A nanobody against an MpsC domain protein

The chemical problem at this site is to cover exposed leucine and phenylalanine side chains while accommodating the lysines, glutamates and asparagines scattered among them. The mostly helical surface belongs to a Na+-translocating membrane potential-generating system MpsC domain-containing protein from Tissierellia. Nothing here is measured: structures and binding effects alike are computational predictions.

Target sequence: MGNSVVGVERRVKKRIEDSFKAFMSKHFSRGPGLVKVYAIENCITIYCKNILTPLEKKLFIEDKEGELLIKSFREKLILNNEVEFLNMVNDSIDTTISSYYIDFNIKDDSLACVFILN

Starting nanobody: QVQLQESGGGLVQAGGSLRLSCAASGRTDSLVAMGWFRQAPGKEREFVTAIGLDIDITNYADSVKGRFTISRDNAKNTAYLQMNSLKPEDTAVYYCAGFGIDYGDGPTEKTYWGQGTQVTVSS

Predicted complex (target, then binder):
């Protein structure tokens, strides 16, 4: 829940949520099971769960090496689609993205993105 | 876009060794990792090992740790599986897998499979 949201309306958050689901479905062969969007000041956070494919789960064997391998795969795919990835947010805001961060928690079957706006 | 060619399977006595090879061709720059899965008769395909191509990481199923070693030669686009101290329960069809990106309209994740090679370990 975004308690101190300024400049980001409920409609904008929904648009970002829908765009993120579409991106994941298109490029990772399945959409996430849960997407939450938070916005506070110039920061937009997206949290997603249930992101791994059945094949990725087979590669994950409850150790650090498996997690790193899946992370590297996911990161490469995001980077190869970076323009489309950023446009999920850019197309919904009145300003531009200054920087972004993404990390995967493979054990939790989740990811988080933080977008810093200008 | 990526083709995988396996070699090195065969029949071996328990306690013996085999070395499998998997040569990748085509859009091999699209691969992030290569690995091996196996399928014994009447069982589901199971993970054996994988190696990162962009990062220096290897991953092994518990059942093969200490006995199997995966390696790669990036110049040849080839992954190798050295299988030592083989047991009858290692008997299976071994499939090479390539994990990468299909660069068609809108890059998407893709897994490429070899045709499989039979490994039989006699007691």
């Amino acid at each position: 829940m975004g308690n101190s949201v300024v400049g980001v309306e409920r409609r904008v958050k929904k648009r970002i949520e829908d765009s993120f689901k579409a991106f994941m479905s298109k490029h990772f062969s399945r959409g996430p099971g849960l997407v939450k969007v938070y916005a506070i000041e110039n920061c937009i956070t997206i949290y997603c769960k249930n992101i791994l494919t059945p094949l990725e789960k087979k590669l994950f064997i409850e150790d650090k090496e498996g997690e790193l391998l899946i992370k590297s795969f996911r990161e490469k795919l995001i980077l190869n689609n970076e323009v489309e990835f950023l446009n999920m947010v850019n197309d919904s805001i009145d300003t531009t993205i200054s920087s972004y961060y993404i990390d995967f928690n493979i054990k939790d079957d989740s990811l988080a993105c933080v977008f810093i706006l200008n | 876009q990526v083709q995988l060619q396996e070699s090195g399977g065969g029949l071996v006595q328990a306690g013996g060794s085999l070395r499998l090879s998997c040569a990748a061709s085509g859009r091999t720059d699209s691969l992030v990792a290569m690995g091996w899965f196996r399928q014994a008769p009447g069982k589901e395909r199971e993970f054996v090992t994988a190696i990162g191509l962009d990062i220096d990481i290897t991953n092994y199923a518990d059942s093969v740790k200490g006995r199997f070693t995966i390696s790669r030669d990036n110049a040849k686009n080839t992954a190798y599986l050295q299988m030592n101290s083989l047991k009858p329960e290692d008997t299976a069809v071994y499939y090479c897998a390539g994990f990468g990106i299909d660069y068609g309209d809108g890059p998407t994740e893709k897994t490429y499979w070899g045709q499989g090679t039979q490994v039989t370990v006699s007691s």

Numbering runs sequentially along each chain, without an antibody scheme. Each candidate is one mutation of the running best, initially the starting nanobody, and is compared with it.

Candidate 1. Pro107Leu changes a CDR3 proline that rests against target Asn81 and hydrogen-bonds through its backbone to target His27 and Asn81. The variant is dropped, as it is predicted to bind worse. The model cannot place it reliably; perhaps the proline ring holds the loop in shape for those bonds.

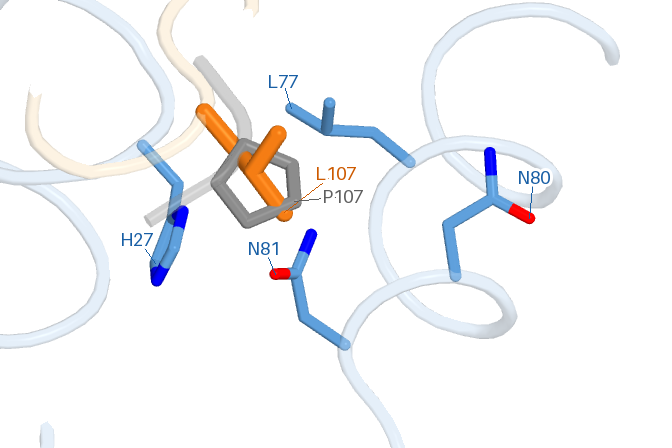
Pro107Leu near target His27, Asn80 and Asn81, with the old side chain gray, the new one orange and target residues blue. Here and below, any dashes link polar atoms that lie close in one sampled model; the text counts only contacts that most of the models share.

Candidate 2. Gly100Gln adds a side chain where CDR3 only grazes target Phe73. It probably impairs binding in the model. No dependable complex emerges, so we can only guess that the loop needs glycine's small size or backbone freedom.

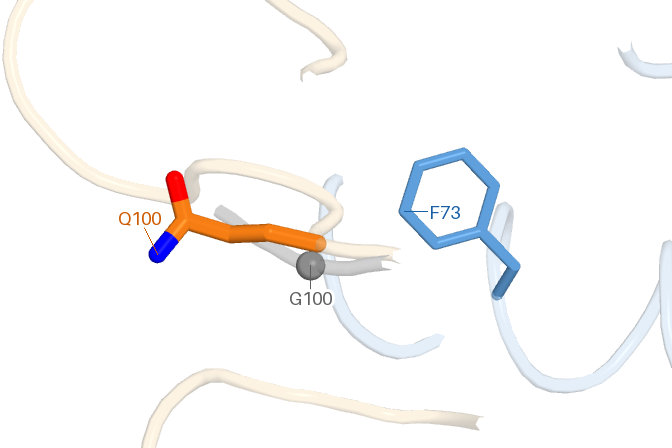
Gly100Gln, laid onto the earlier pose, with target Phe73.

Candidate 3. Thr58Leu alters a CDR2 residue that just brushes target Glu65. It is expected to leave binding as is, and is not kept. The leucine skims target Asp63. Binder Ile57, Ile101 and Pro107 gain contacts while Val32 and Ile55 lose some, and the salt bridge from binder Asp54 to target Lys76 disappears. These changes may cancel.

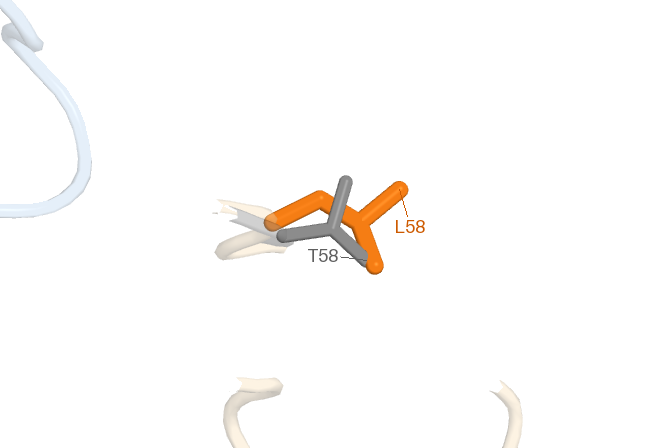
Thr58Leu, with the old binder laid onto the new pose and no target residue close enough to draw.

Candidate 4. Ile101Tyr replaces a CDR3 side chain nestled against target Lys76, Leu77 and Asn80. This variant is set aside, with weaker predicted binding. Its position on the target is uncertain, and a long phenolic ring may not fit where a compact aliphatic group does.

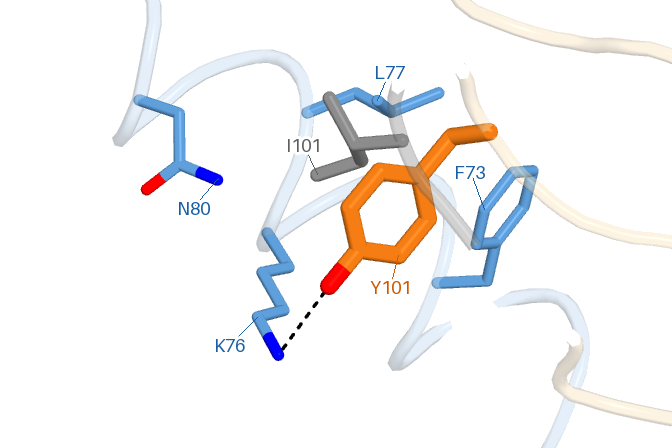
Ile101Tyr with target Phe73, Lys76, Leu77 and Asn80.

Candidate 5. Leu31Glu puts an acid in CDR1, where the leucine has only glancing contact with target Lys76. Modelled binding probably suffers. No trustworthy arrangement is found, and so marginal a contact does not explain the loss. A nearby lysine is evidently no guarantee that an acid will help.

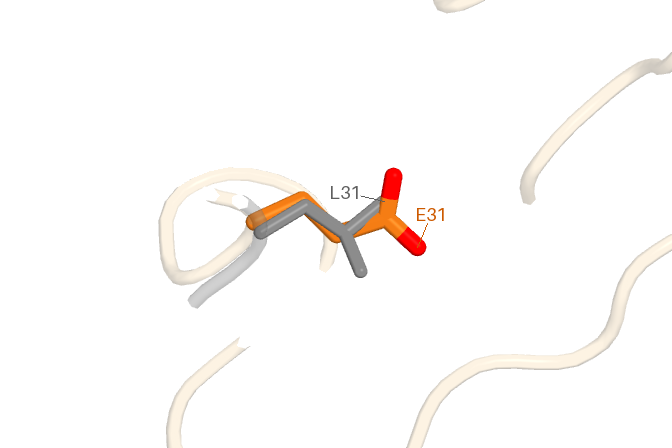
Leu31Glu, laid onto the earlier pose, with no target residue close enough to draw.

Candidate 6. Thr111Pro changes a late CDR3 residue lying against target Leu55. It is expected to weaken binding. The docking becomes uncertain; proline removes both a hydroxyl and a backbone NH, either of which might support the loop's base.

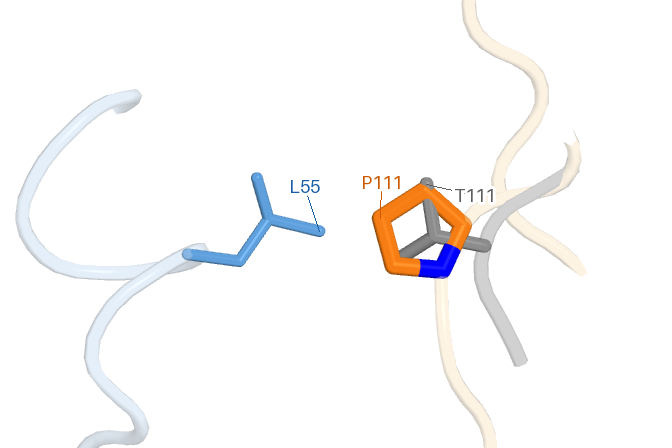
Thr111Pro, laid onto the earlier pose, with target Leu55.

Candidate 7. Pro107Thr puts a small polar residue in place of the proline that meets target His27 and Asn81. The variant is rejected, since computed binding is worse. Again no binding mode is convincing. Threonine fares poorly just as leucine does, which suggests that the loss of the ring matters more than polarity.

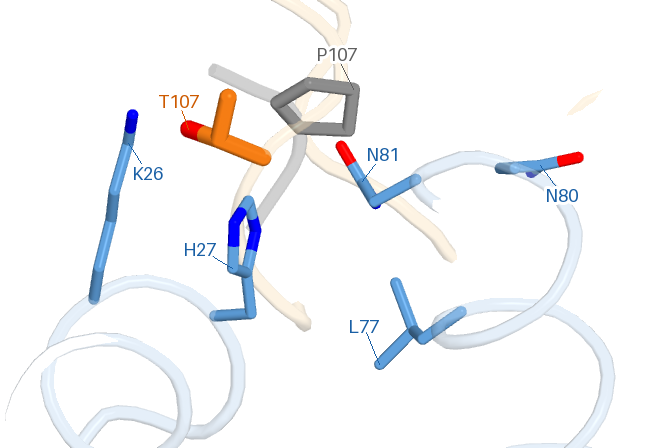
Pro107Thr with target His27, Asn80 and Asn81.

Candidate 8. Thr108Gly removes the CDR3 side chain that leans on target His27. By prediction, it probably impairs binding. The complex is poorly defined, possibly because glycine both gives up that contact and loosens the loop.

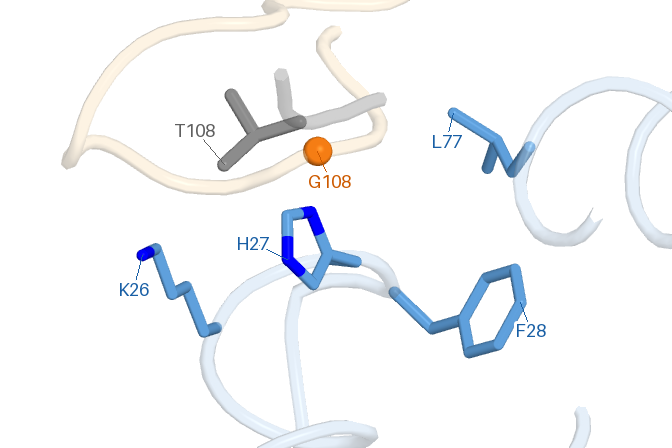
Thr108Gly with target Lys26, His27 and Phe28.

Candidate 9. Glu109Met replaces a CDR3 acid that lies against target Phe28 and Phe73, close to the like charge of target Glu56, and shares a main-chain hydrogen bond with target His27. It is expected to improve binding and becomes the running best. Methionine retains that bond and both aromatic contacts, and now also touches Glu56. The likely gain comes from removing repulsion and giving the rings a flexible, nonpolar neighbour.

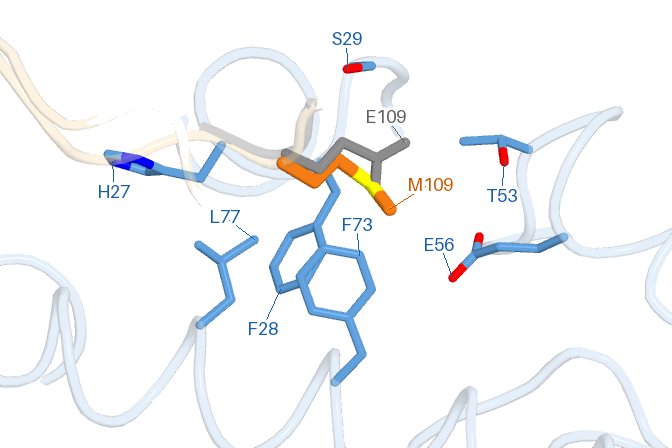
Glu109Met with target His27, Phe28, Glu56 and Phe73.

Candidate 10. Phe99Arg exchanges the CDR3 ring that covers target Leu55 and Leu59 for a charged chain. The variant is dropped, with far worse predicted binding. It cannot be docked with any assurance. Burying a guanidinium against leucines is presumably costly, as they offer nothing to replace its water.

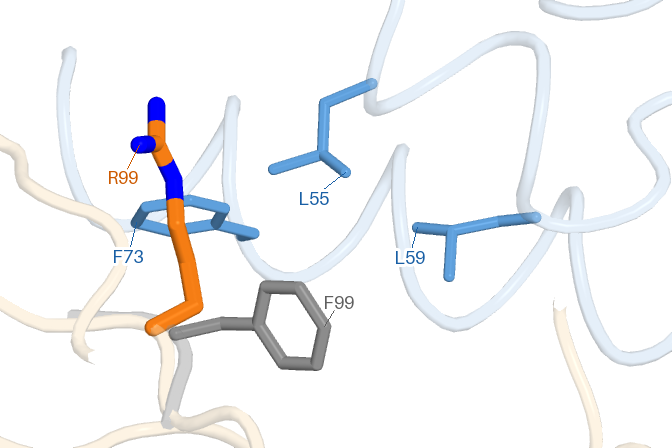
Phe99Arg, laid onto the earlier pose, with target Leu55, Leu59 and Phe73.

Candidate 11. Ile55Leu swaps isomers at a CDR2 position now only faintly in touch with target Ser72. It probably makes no difference to modelled binding, and isoleucine stays. Leucine finds no persistent partner, and contacts lapse from binder Phe37 to target Leu59 and from binder Asn59 to target Glu65. The position seems peripheral.

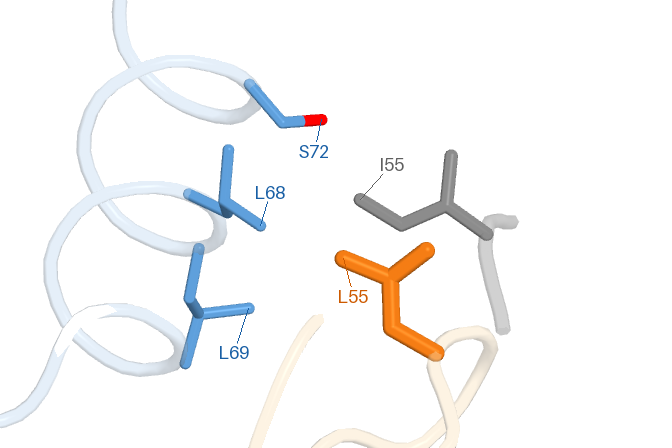
Ile55Leu with target Leu68, Leu69 and Ser72.

Candidate 12. Pro107Leu is now tried alongside Met109, where the proline touches target Asn80 and Asn81 and makes its backbone bonds to His27 and Asn81. It is expected to weaken binding. Leucine keeps only the Asn80 contact. New backbone bonds link binder Gly106 to target His27 and binder Met109 to target Ser29, while binder Val32, Phe37 and Asn59 lose contacts. The loop appears to resettle less favorably without its proline.

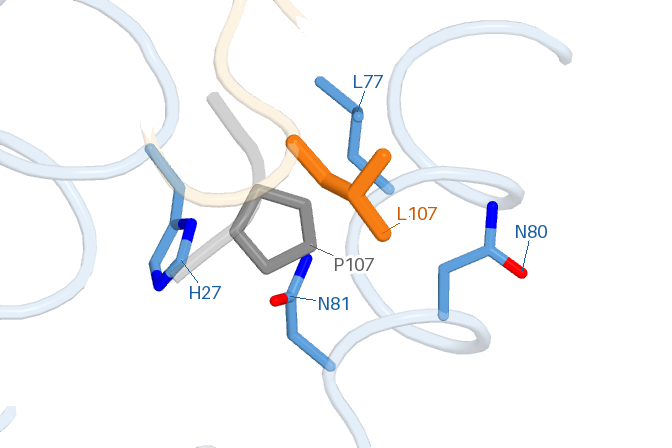
Pro107Leu with target His27, Leu77, Asn80 and Asn81.

Candidate 13. Asn59Phe replaces a CDR2 amide that hydrogen-bonds to the backbone of target Leu59 and touches target Glu65 and Gly66. The variant is a keeper, predicted to bind better, and joins Met109 in the running best. The hydrogen bond goes, but the ring spreads over target Leu59, Asp63, Glu65, Gly66 and Leu69. Gly66, having no side chain, plausibly leaves room for a flat ring that buries enough surface to repay the lost bond.

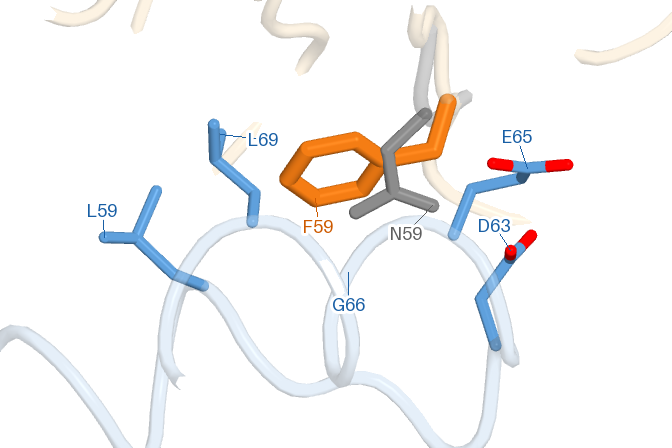
Asn59Phe with target Leu59, Asp63, Glu65, Gly66 and Leu69.

Candidate 14. Thr108Ser trims a methyl from the binder residue beside target His27. It probably improves binding, according to the model, and is carried forward. Serine still touches His27, so the contacts do not explain the gain. Given the glycine result, a small hydroxyl side chain may be useful here, with the branch a hindrance.

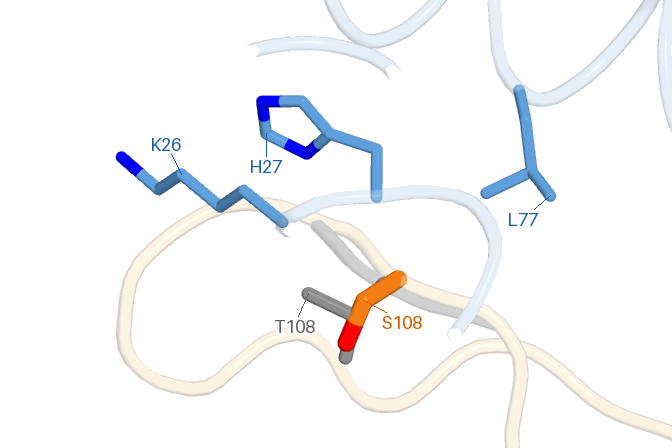
Thr108Ser with target Lys26, His27 and Leu77.

Candidate 15. Ile57Tyr enlarges a CDR2 residue that sits against target Glu65 and Leu69. It is expected to weaken binding greatly. Tyrosine hydrogen-bonds to the backbone of target Leu59 and contacts Leu59, Asp63, Glu65, Gly66 and Leu69, while binder Ile55 also reaches Leu69. However, binder Phe59 loses target Leu59 and Glu65, and binder Arg45 loses its backbone bond to target Lys58. The two rings seem to compete for one patch.

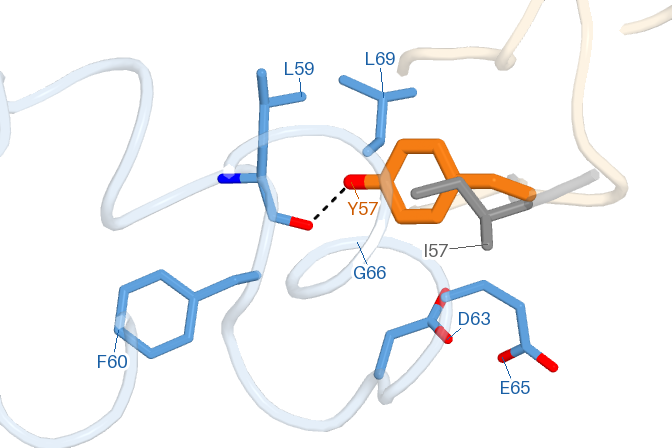
Ile57Tyr, with the old binder laid onto the new pose, near target Leu59, Glu65, Gly66 and Leu69.

Candidate 16. Phe99Leu puts a smaller hydrophobe in place of the ring over target Leu55 and Leu59. The variant is discarded, as its computed binding is worse. Leucine touches target Phe73 instead of either leucine. Nonpolar character alone appears insufficient; the ring's reach and breadth probably matter.

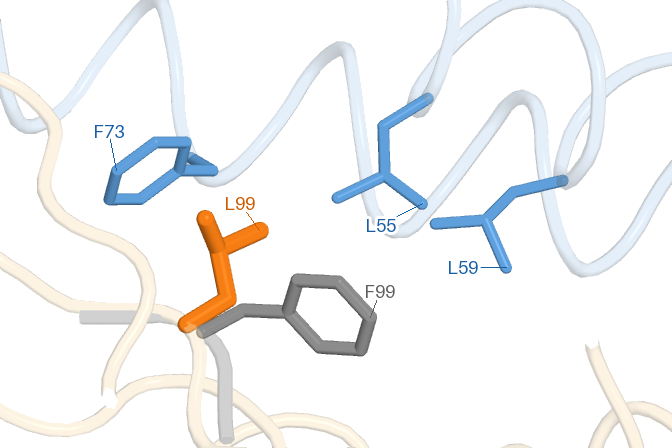
Phe99Leu with target Leu55, Leu59 and Phe73.

Candidate 17. Thr111Ile makes the binder residue against target Leu55 larger and nonpolar. It probably impairs binding severely in the model. No credible complex results, although isoleucine would seem a natural partner for leucine. As proline also does poorly, threonine's hydroxyl or its exact shape may be needed.

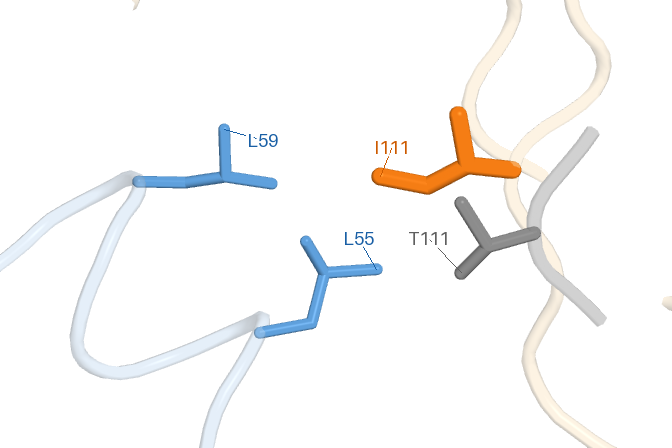
Thr111Ile with target Leu55 and Leu59.

The overall best is Asn59Phe/Thr108Ser/Glu109Met. It is predicted to bind far better than the starting nanobody, although confidence in its interface is only moderate.

Final nanobody: QVQLQESGGGLVQAGGSLRLSCAASGRTDSLVAMGWFRQAPGKEREFVTAIGLDIDITFYADSVKGRFTISRDNAKNTAYLQMNSLKPEDTAVYYCAGFGIDYGDGPSMKTYWGQGTQVTVSS

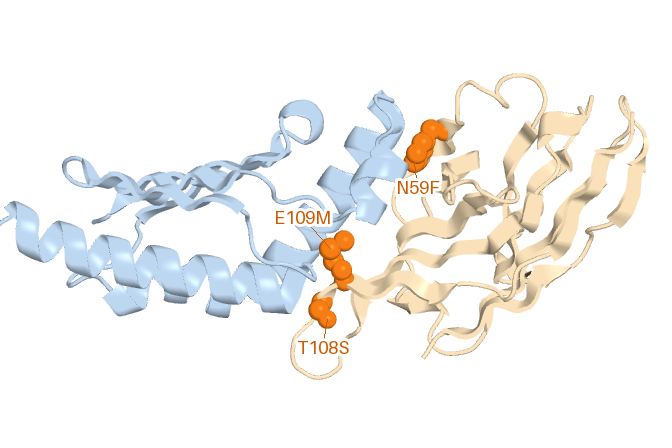
The final complex, with the target pale blue, the binder pale orange and the mutated side chains as orange spheres.

The predictions favor nonpolar cover of the right shape. Target Leu55 and Leu59 take the aromatic ring of binder Phe99, supported by framework Phe37, Phe47 and Trp113. The patch around target Gly66 and Leu69 suits a ring at binder position 59, with the smaller Ile57 beside it. Target Phe28, Phe73 and Leu77, bordered by Glu56, suit an uncharged, flexible chain such as binder Met109, with compact Ile101 nearby.

Around target His27 and Asn81, the predictions favor a CDR3 that preserves its backbone hydrogen bonds, with proline at 107 and serine at 108; Gly100 and Thr111 are also best retained. Salt bridges from binder Asp54 to target Lys76 and binder Lys65 to target Asp63 persist, though neither is tested directly. The models disfavor an acid near target Glu56, a charge against the leucines, extra bulk at binder positions 100, 101 and 111, and a second CDR2 ring crowding the first.